Nanobody design against a Pseudonocardiaceae primase/polymerase domain protein

A proline, set in a strand just before a threonine–lysine–histidine loop, was the landmark of this site. The target was a DNA primase/polymerase bifunctional N-terminal domain-containing protein from Pseudonocardiaceae, possibly just one domain of it, and the binder was a 123-residue nanobody. Every structure and binding outcome here was predicted by computation, not measured.

Target sequence: MSVDHDLGTKRPTSTPVDYRRTFGWPVHWRNGTLNFVIGAGIGAVAVPRARAEQVLENLARQGCRGPALSVPTKHGSVVIFLVEADILGSDAEFLPRDVRVLTAGTSIPMPGTHGPADLARWIVPPDPQQRWLPSLTAVLAAIRSAGRYR

Starting nanobody: QVQLVETGGGLVQAGGSLRLSCAASGSLSNIYAVGWFRQAPGKEREFVATIRWSDGSTYYADSVKGRFTISRDNGKNMVYLQMHSLKPEDTAIYYCAAIGYVDEDTLEPDTYWGQGTQVTVSS

The two are predicted to dock like this:
Amino acid sequence: MSVDHDLGTKRPTSTPVDYRRTFGWPVHWRNGTLNFVIGAGIGAVAVPRARAEQVLENLARQGCRGPALSVPTKHGSVVIFLVEADILGSDAEFLPRDVRVLTAGTSIPMPGTHGPADLARWIVPPDPQQRWLPSLTAVLAAIRSAGRYR
Amino acid sequence: QVQLVETGGGLVQAGGSLRLSCAASGSLSNIYAVGWFRQAPGKEREFVATIRWSDGSTYYADSVKGRFTISRDNGKNMVYLQMHSLKPEDTAIYYCAAIGYVDEDTLEPDTYWGQGTQVTVSS
């Protein structure tokens, strides 16, 4: 198998991975890029790349691994962790200043095509067989643990 | 602010060639990539090719690989799409787009579009 990729035959239409059909995610094309709108029980936490590696390791160790993607910024890159938004997890107390819980309605770029899609890429791709997301609370705990040792 | 102007569209027979040009001006320091998209009547705008501004890496839609080449002229802020072996299904309005880095505060990309240039490929 290789190859070829059954994966290579995803026609997009406009959603090469077909996030809407596969995961029920609210994606849409806007100005030639594929975008994911945070909300409807799905949240996200943005973490600078320097912190994100330890956060990913903590989540994997805890069995709380979920989708994470990277986007380029002017000063580096940011990793965005997708989470199950919970009402009780609204407390962002004691987070590093460069970590942000994204507001519902925020639109983020998603991997979708090879051109503008290089703007975003999966670090941990979503699993079509397991559609759950880690809780916001679990991801925030992993972030806090990642920042404690110097 | 980025301004983009496309030129080079026209009518061509199948199997023929065209070269599209995109002149970029304005504040280009925040541009991640420049690319070409196209929109045929009744269809959504689709990706054709991009070139990353920092290192010149290129990416192509599967439907145009091997036939189209994107390039840039570093000294003139020009981006080109050289099209060969054109087919009637390549008929569309071709748009140049400049895609900015994701904003660290809003996490939204900033995309600028040109006015488009018509390419018509006749049998």
């Amino acid at each position: 198998m290789s190859v070829d990729h059954d994966l290579g035959t995803k026609r997009p239409t406009s959603t090469p991975v077909d996030y809407r059909r596969t995961f029920g995610w609210p994606v849409h094309w806007r100005n030639g890029t594929l975008n994911f709108v945070i909300g409807a029980g799905i949240g996200a936490v943005a973490v600078p790349r320097a912190r994100a590696e330890q956060v990913l390791e903590n989540l994997a160790r805890q069995g709380c691994r979920g989708p994470a993607l990277s986007v380029p910024t002017k000063h580096g890159s940011v990793v965005i962790f997708l989470v199950e938004a919970d009402i009780l997890g609204s407390d962002a107390e004691f987070l590093p200043r460069d970590v942000r819980v994204l507001t519902a309605g925020t639109s983020i770029p998603m991997p979708g095509t090879h051109g503008p899609a290089d703007l975003a890429r999966w670090i941990v791709p979503p699993d079509p067989q397991q559609r759950w997301l880690p809780s916001l609370t679990a991801v925030l705990a992993a972030i806090r643990s990642a920042g404690r040792y110097r | 602010q980025v301004q983009l102007v496309e030129t080079g569209g026209g009518l061509v027979q199948a199997g023929g060639s065209l070269r599209l040009s995109c002149a970029a001006s304005g504040s280009l320091s925040n541009i991640y990539a420049v690319g070409w998209f196209r929109q045929a009547p009744g269809k959504e705008r689709e990706f054709v090719a991009t070139i990353r501004w920092s290192d010149g890496s290129t990416y192509y839609a599967d439907s145009v690989k091997g036939r189209f080449t994107i390039s840039r002229d570093n000294g003139k802020n020009m981006v080109y799409l050289q099209m060969h072996s054109l087919k009637p299904e390549d008929t569309a309005i071709y748009y140049c787009a400049a895609i900015g880095y994701v904003d660290e505060d809003t996490l939204e990309p900033d995309t600028y579009w040109g006015q488009g240039t018509q390419v018509t490929v006749s049998s």

Residues were numbered sequentially along each chain, not by an antibody scheme. In the starting model, the target's Pro72 lay against the nanobody's Tyr32 in CDR1 and Tyr101 in CDR3, and made a backbone hydrogen bond with Val102. The target's Leu119 touched the nanobody's Tyr32, Ile99, Val102 and Pro109. Each round mutated the reference, meaning the best nanobody so far, and was compared with it.

Round 1. Glu104Gln, in CDR3, left the modelled interaction about as strong as before. The glutamate had hydrogen-bonded to the target's Thr73 and His75, and through its backbone to Arg100. Glutamine only rested against His75, while the nanobody's Val102 gained packing on the target's Pro72. Those hydrogen bonds apparently added little overall, perhaps because water can satisfy such groups too. The reference was unchanged.

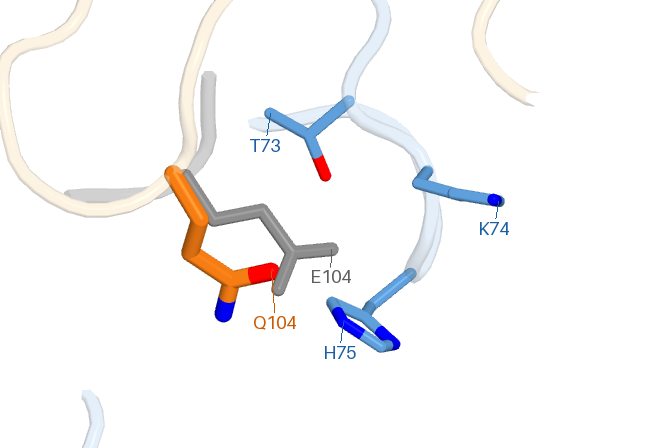
Glu104Gln beside the target's Thr73, Lys74 and His75, with the old side chain in gray, the new one in orange and target residues in blue. Here and below, any dashes link polar atoms that lie close in one sampled model; the description keeps to bonds found in a majority of the models.

Round 2. Tyr101Leu, in CDR3, was predicted to bind about as well as the reference. Leucine still covered the target's Pro72 and Thr73 but fell short of Lys74, and the nanobody's Thr111 picked up contact with the target's Asn31. A smaller hydrophobic side chain seemed adequate in this setting, but it was not adopted.

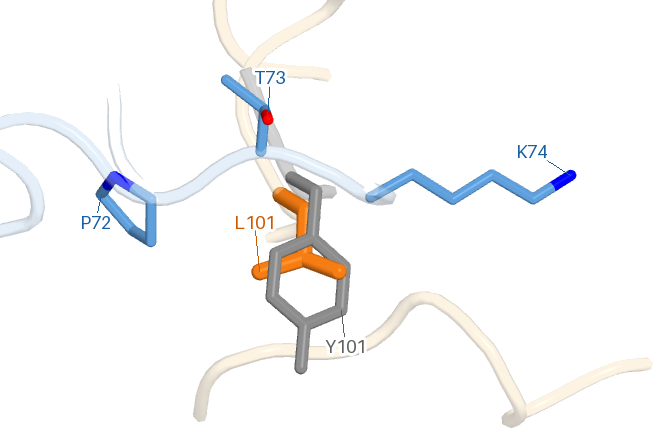
Tyr101Leu with the target's Pro72, Thr73 and Lys74.

Round 3. Asn30Asp, in CDR1, made no appreciable difference in silico. The asparagine had only grazed the target's Lys74, whereas aspartate lay against it and formed a salt bridge. An ion pair on a flexible loop may barely repay the cost of shedding water, which could explain the tie. Asn30 stayed.

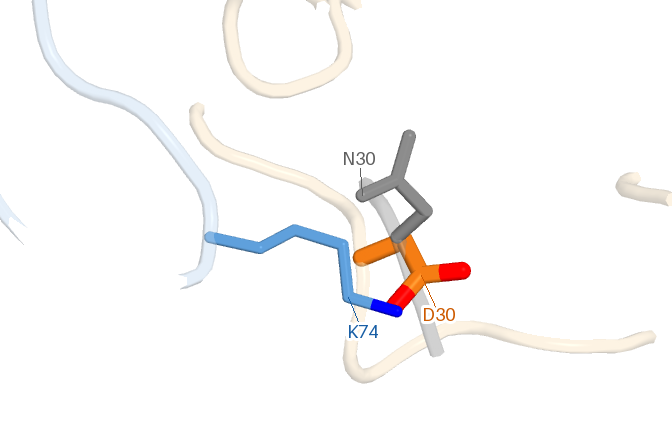
Asn30Asp next to the target's Lys74.

Round 4. Tyr32Glu, in CDR1, was predicted to destabilize the complex severely. The tyrosine ring had rested on the target's Pro72 and Leu119, and without it the nanobody could not be placed reliably. There were no new contacts to interpret, but a carboxylate is a poor partner for two nonpolar side chains. The mutation was dropped.

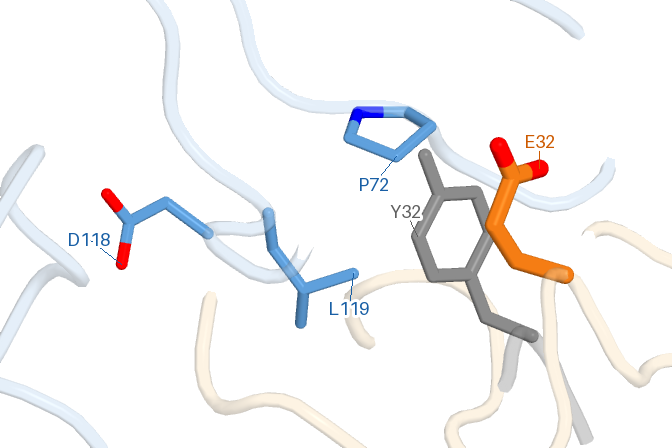
Tyr32Glu with the target's Pro72, Asp118 and Leu119.

Round 5. Tyr32Thr underperformed the reference in silico. Again the binding orientation was uncertain. Threonine is uncharged but probably too short to span the target's Pro72 and Leu119 as the ring had, so tyrosine remained.

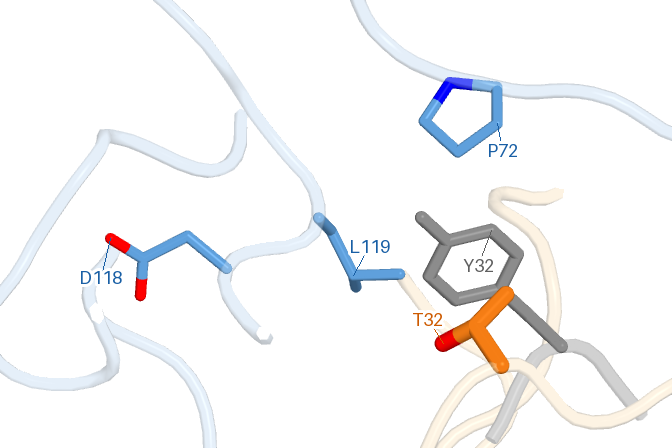
Tyr32Thr with the target's Pro72, Asp118 and Leu119.

Round 6. With Tyr32Asn, the modelled interaction got much weaker. The small polar amide also gave no dependable model of the complex and was discarded. Taken together, these substitutions suggested that the target's Pro72 and Leu119 needed a broad, largely nonpolar surface, and that charge alone was not the problem.

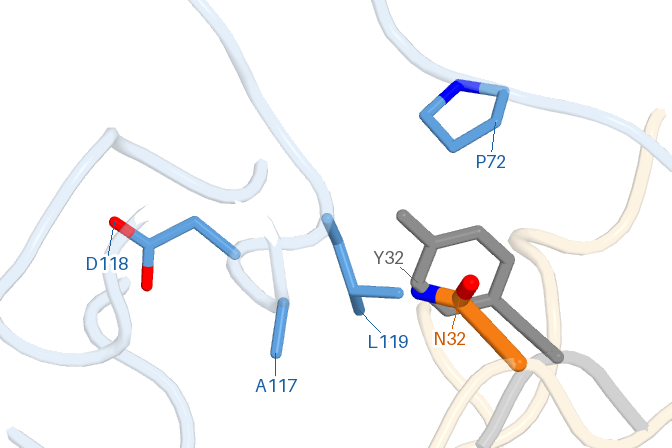
Tyr32Asn with the target's Pro72, Ala117, Asp118 and Leu119.

Round 7. Tyr59Phe in CDR2 and Glu104Ser in CDR3 together performed on a par with the reference in silico. The nanobody shifted, the ring at 59 moved from the target's His114 and Gly115 to Pro116, and Val102 lost touch with the target's Leu119. Serine kept only the backbone hydrogen bond to the target's Arg100. As in round 1, the glutamate's side-chain contacts looked dispensable, although the two mutations could have offset each other. Neither was kept.

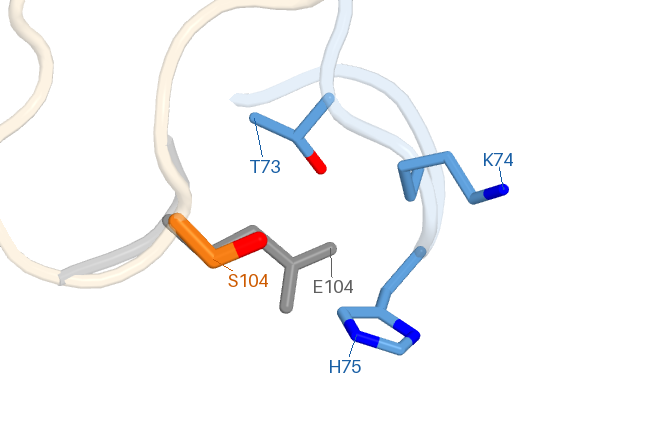
Glu104Ser beside the target's Thr73, Lys74 and His75.

Round 8. Pro109Ala, in CDR3, was predicted to stabilize the complex. The nanobody's proline had pressed on the target's Leu119, while alanine merely brushed Leu119 and Arg30. The nanobody repositioned, and Val102 gained packing on the target's Pro72, though that contact had also appeared in rounds 1 and 3 without benefit. Removing the rigid proline may have let CDR3 settle more comfortably. This design became the reference.

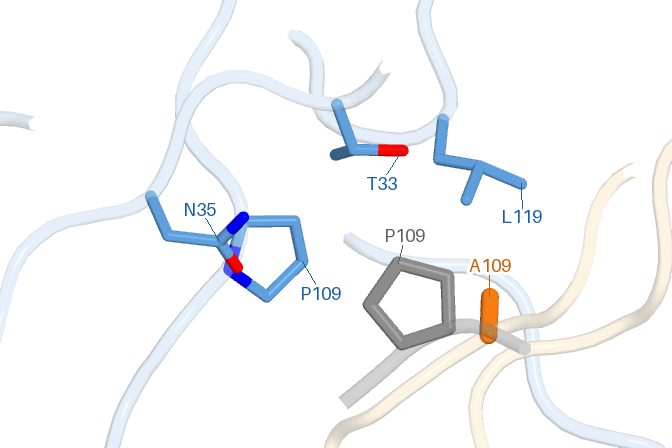
The nanobody's Pro109Ala with the target's Thr33, Asn35, Pro109 and Leu119.

Round 9. Tyr32Lys combined with Tyr101Ser was predicted to bind worse. Lysine still reached the target's Pro72 and Leu119, presumably with its hydrocarbon stem, and serine touched Pro72 and Thr73 but not Lys74. In the shifted complex, the nanobody's Arg52 and Thr111 gained hydrogen bonds to the target backbone, but Val102 lost its packing on Pro72. Removing both rings probably left that proline poorly covered, though neither mutation could be blamed individually. Both were rejected.

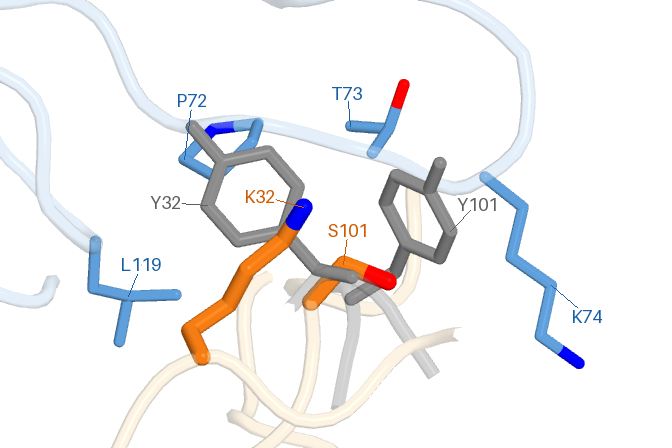
Tyr101Ser and Tyr32Lys with the target's Pro72, Thr73, Lys74 and Leu119.

Round 10. The modelled interaction weakened with Tyr101Arg. Arginine preserved the tyrosine's contacts with the target's Pro72, Thr73 and Lys74, and added a hydrogen bond to the Thr73 backbone. However, it brought positive charge close to Lys74, and the neighboring Val102 again lost packing on Pro72. Since neutral leucine had been tolerated earlier, the charge was a plausible cause. Tyr101 was retained.

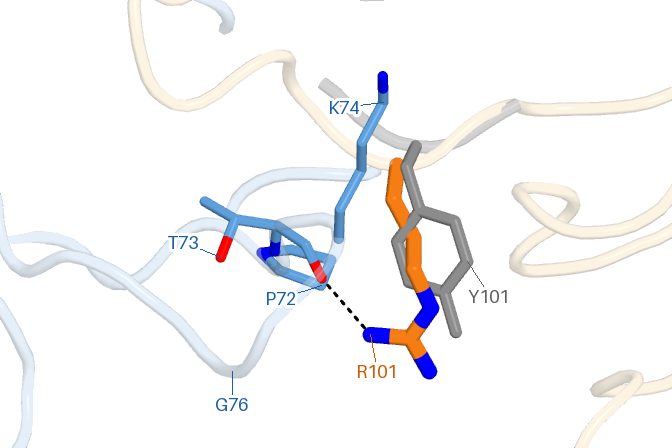
Tyr101Arg with the target's Pro72, Thr73, Lys74 and Gly76.

Round 11. Val102Met, in CDR3, was predicted neither to stabilize nor to destabilize the complex. Both residues touched the target's Val71 and made the backbone hydrogen bond to Pro72. The longer methionine traded packing on the target's Pro72 and Leu119 for its Thr73, Ile80 and Pro109, and the nanobody shifted. The exchange seemed roughly even, and valine stayed.

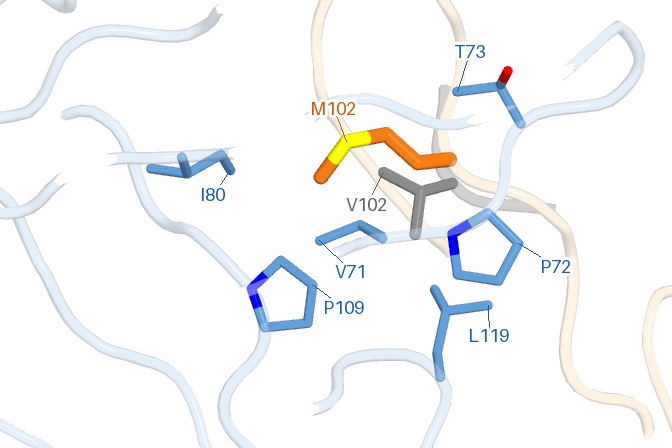
Val102Met among the target's Val71, Pro72, Thr73, Ile80, Pro109 and Leu119.

Round 12. Leu107Met and Thr111Glu, both in CDR3, together outperformed the reference in silico. Methionine kept the leucine's contacts with the target's Leu102 and Ile108 and extended to Thr106. Where threonine had hardly reached the target's Asn31, glutamate hydrogen-bonded to Thr33. The nanobody's Trp113 also gained contact with the target's Asn31, while Glu104 lost its bond to the His75 backbone. Wider nonpolar packing or the new polar link could have helped, and their shares were not separated. Both mutations were carried forward.

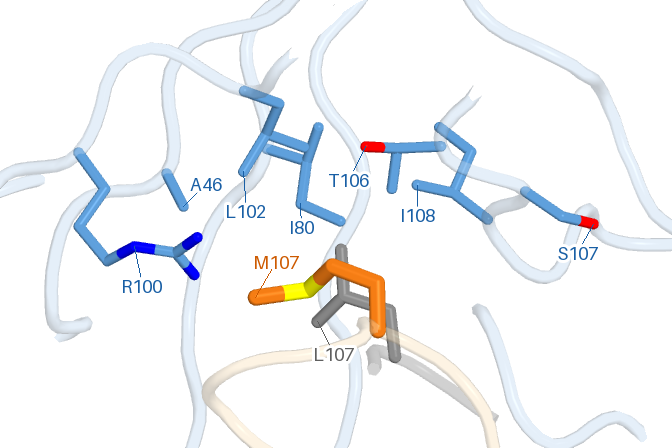
Leu107Met with nearby target residues, including Leu102, Thr106 and Ile108.

Round 13. Asp105Glu with Glu111Asn, both in CDR3, was predicted to destabilize the complex. Position 105 lost its backbone hydrogen bond to the target's Arg100. Asparagine at 111 maintained the bond to the target's Thr33 and added one to the Asn31 backbone, but removed a negative charge near Arg30. Either loss might have been responsible, and the reference stood.

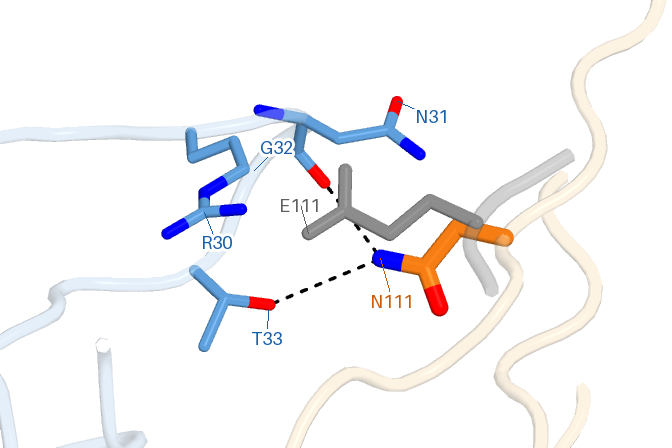
Glu111Asn with the target's Arg30, Asn31, Gly32 and Thr33.

Round 14. Tyr101Leu paired with Glu111Ile underperformed by a wide margin in silico. Leucine again gave up the target's Lys74. Isoleucine lay against the target's Thr33 without hydrogen-bonding to it, although its backbone bonded to Asn31. The nanobody moved, and its framework residues Phe47 and Trp113 lost the target's His114 and Asn31, respectively. The tie in round 2 cast suspicion on a hydrophobic residue at 111, facing a polar loop, but that tie had come on a different reference. Neither mutation was kept.

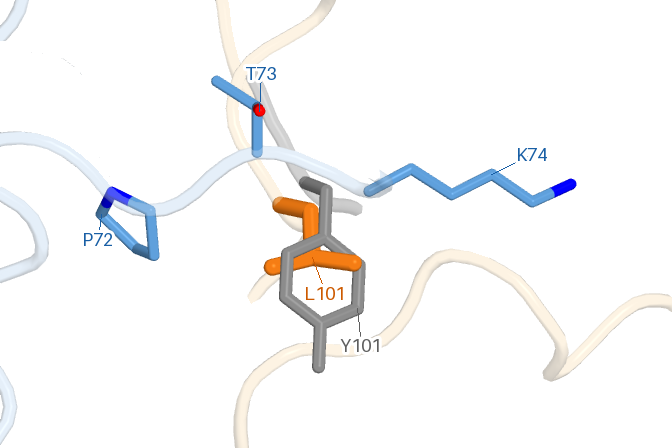
Tyr101Leu with the target's Pro72, Thr73 and Lys74.

Round 15. Val102Met, now on the reference containing Met107 and Glu111, was predicted to bind much worse. Its own contacts matched those of round 11. This time, as the nanobody shifted, Met107 left the target's Thr106 and Ile108 for Ala46 and Val78, and Glu104 lost its backbone bond to the target's Arg100. The two methionines may have competed for the same nonpolar patch, making a previously harmless mutation costly. Valine was retained.

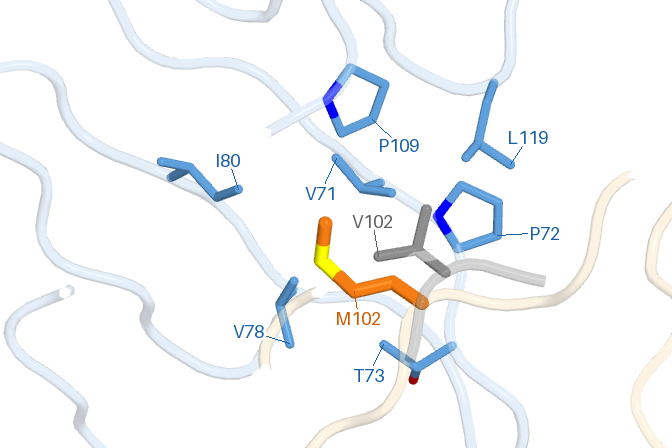
Val102Met among the target's Val71, Pro72, Thr73, Val78, Ile80, Pro109 and Leu119.

Round 16. With Ala33Ser, in CDR1, the modelled interaction got stronger. Neither residue made lasting contact with the target, although the nanobody's Glu111 gained packing on the target's Arg30. The contacts did not really explain the gain; an indirect effect on loop shape was possible. This design became the reference.

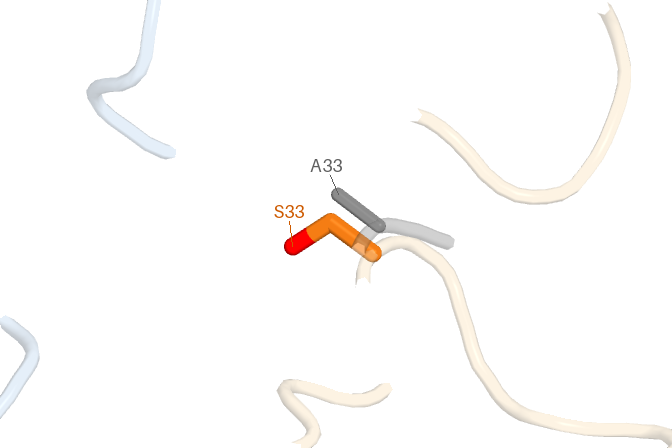
Ala33Ser, with no target residue near enough to be drawn.

The best design overall came from round 16 and carried Ala33Ser, Leu107Met, Pro109Ala and Thr111Glu. It was predicted to bind far better than the starting nanobody, with a confidently modelled interface.

Final nanobody: QVQLVETGGGLVQAGGSLRLSCAASGSLSNIYSVGWFRQAPGKEREFVATIRWSDGSTYYADSVKGRFTISRDNGKNMVYLQMHSLKPEDTAIYYCAAIGYVDEDTMEADEYWGQGTQVTVSS

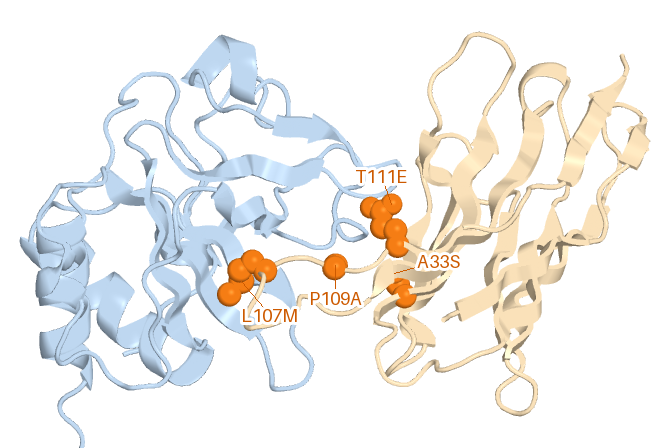
The final complex, with the target in pale blue, the nanobody in pale orange and the side chains that differ from the start as orange spheres.

Against this target, the predictions favored nonpolar cover for its Pro72 and Leu119. On the nanobody, that meant tyrosine at 32, an uncharged, bulky residue at 101, and a compact valine at 102, whose backbone bonded to Pro72. They favored alanine over proline at 109 and serine at 33, both probably acting indirectly. Methionine at 107 and glutamate at 111 were favored as a pair, the first lying on the target's Leu102, Thr106 and Ile108 and the second meeting its Arg30–Thr33 loop. Asp105, whose backbone bonded to the target's Arg100, seemed worth keeping, whereas the side chain at 104 appeared tolerant and a salt bridge to the target's Lys74 brought no gain. The predictions argued against small polar or acidic residues at 32, arginine at 101, methionine at both 102 and 107 and, less certainly, replacing Glu111.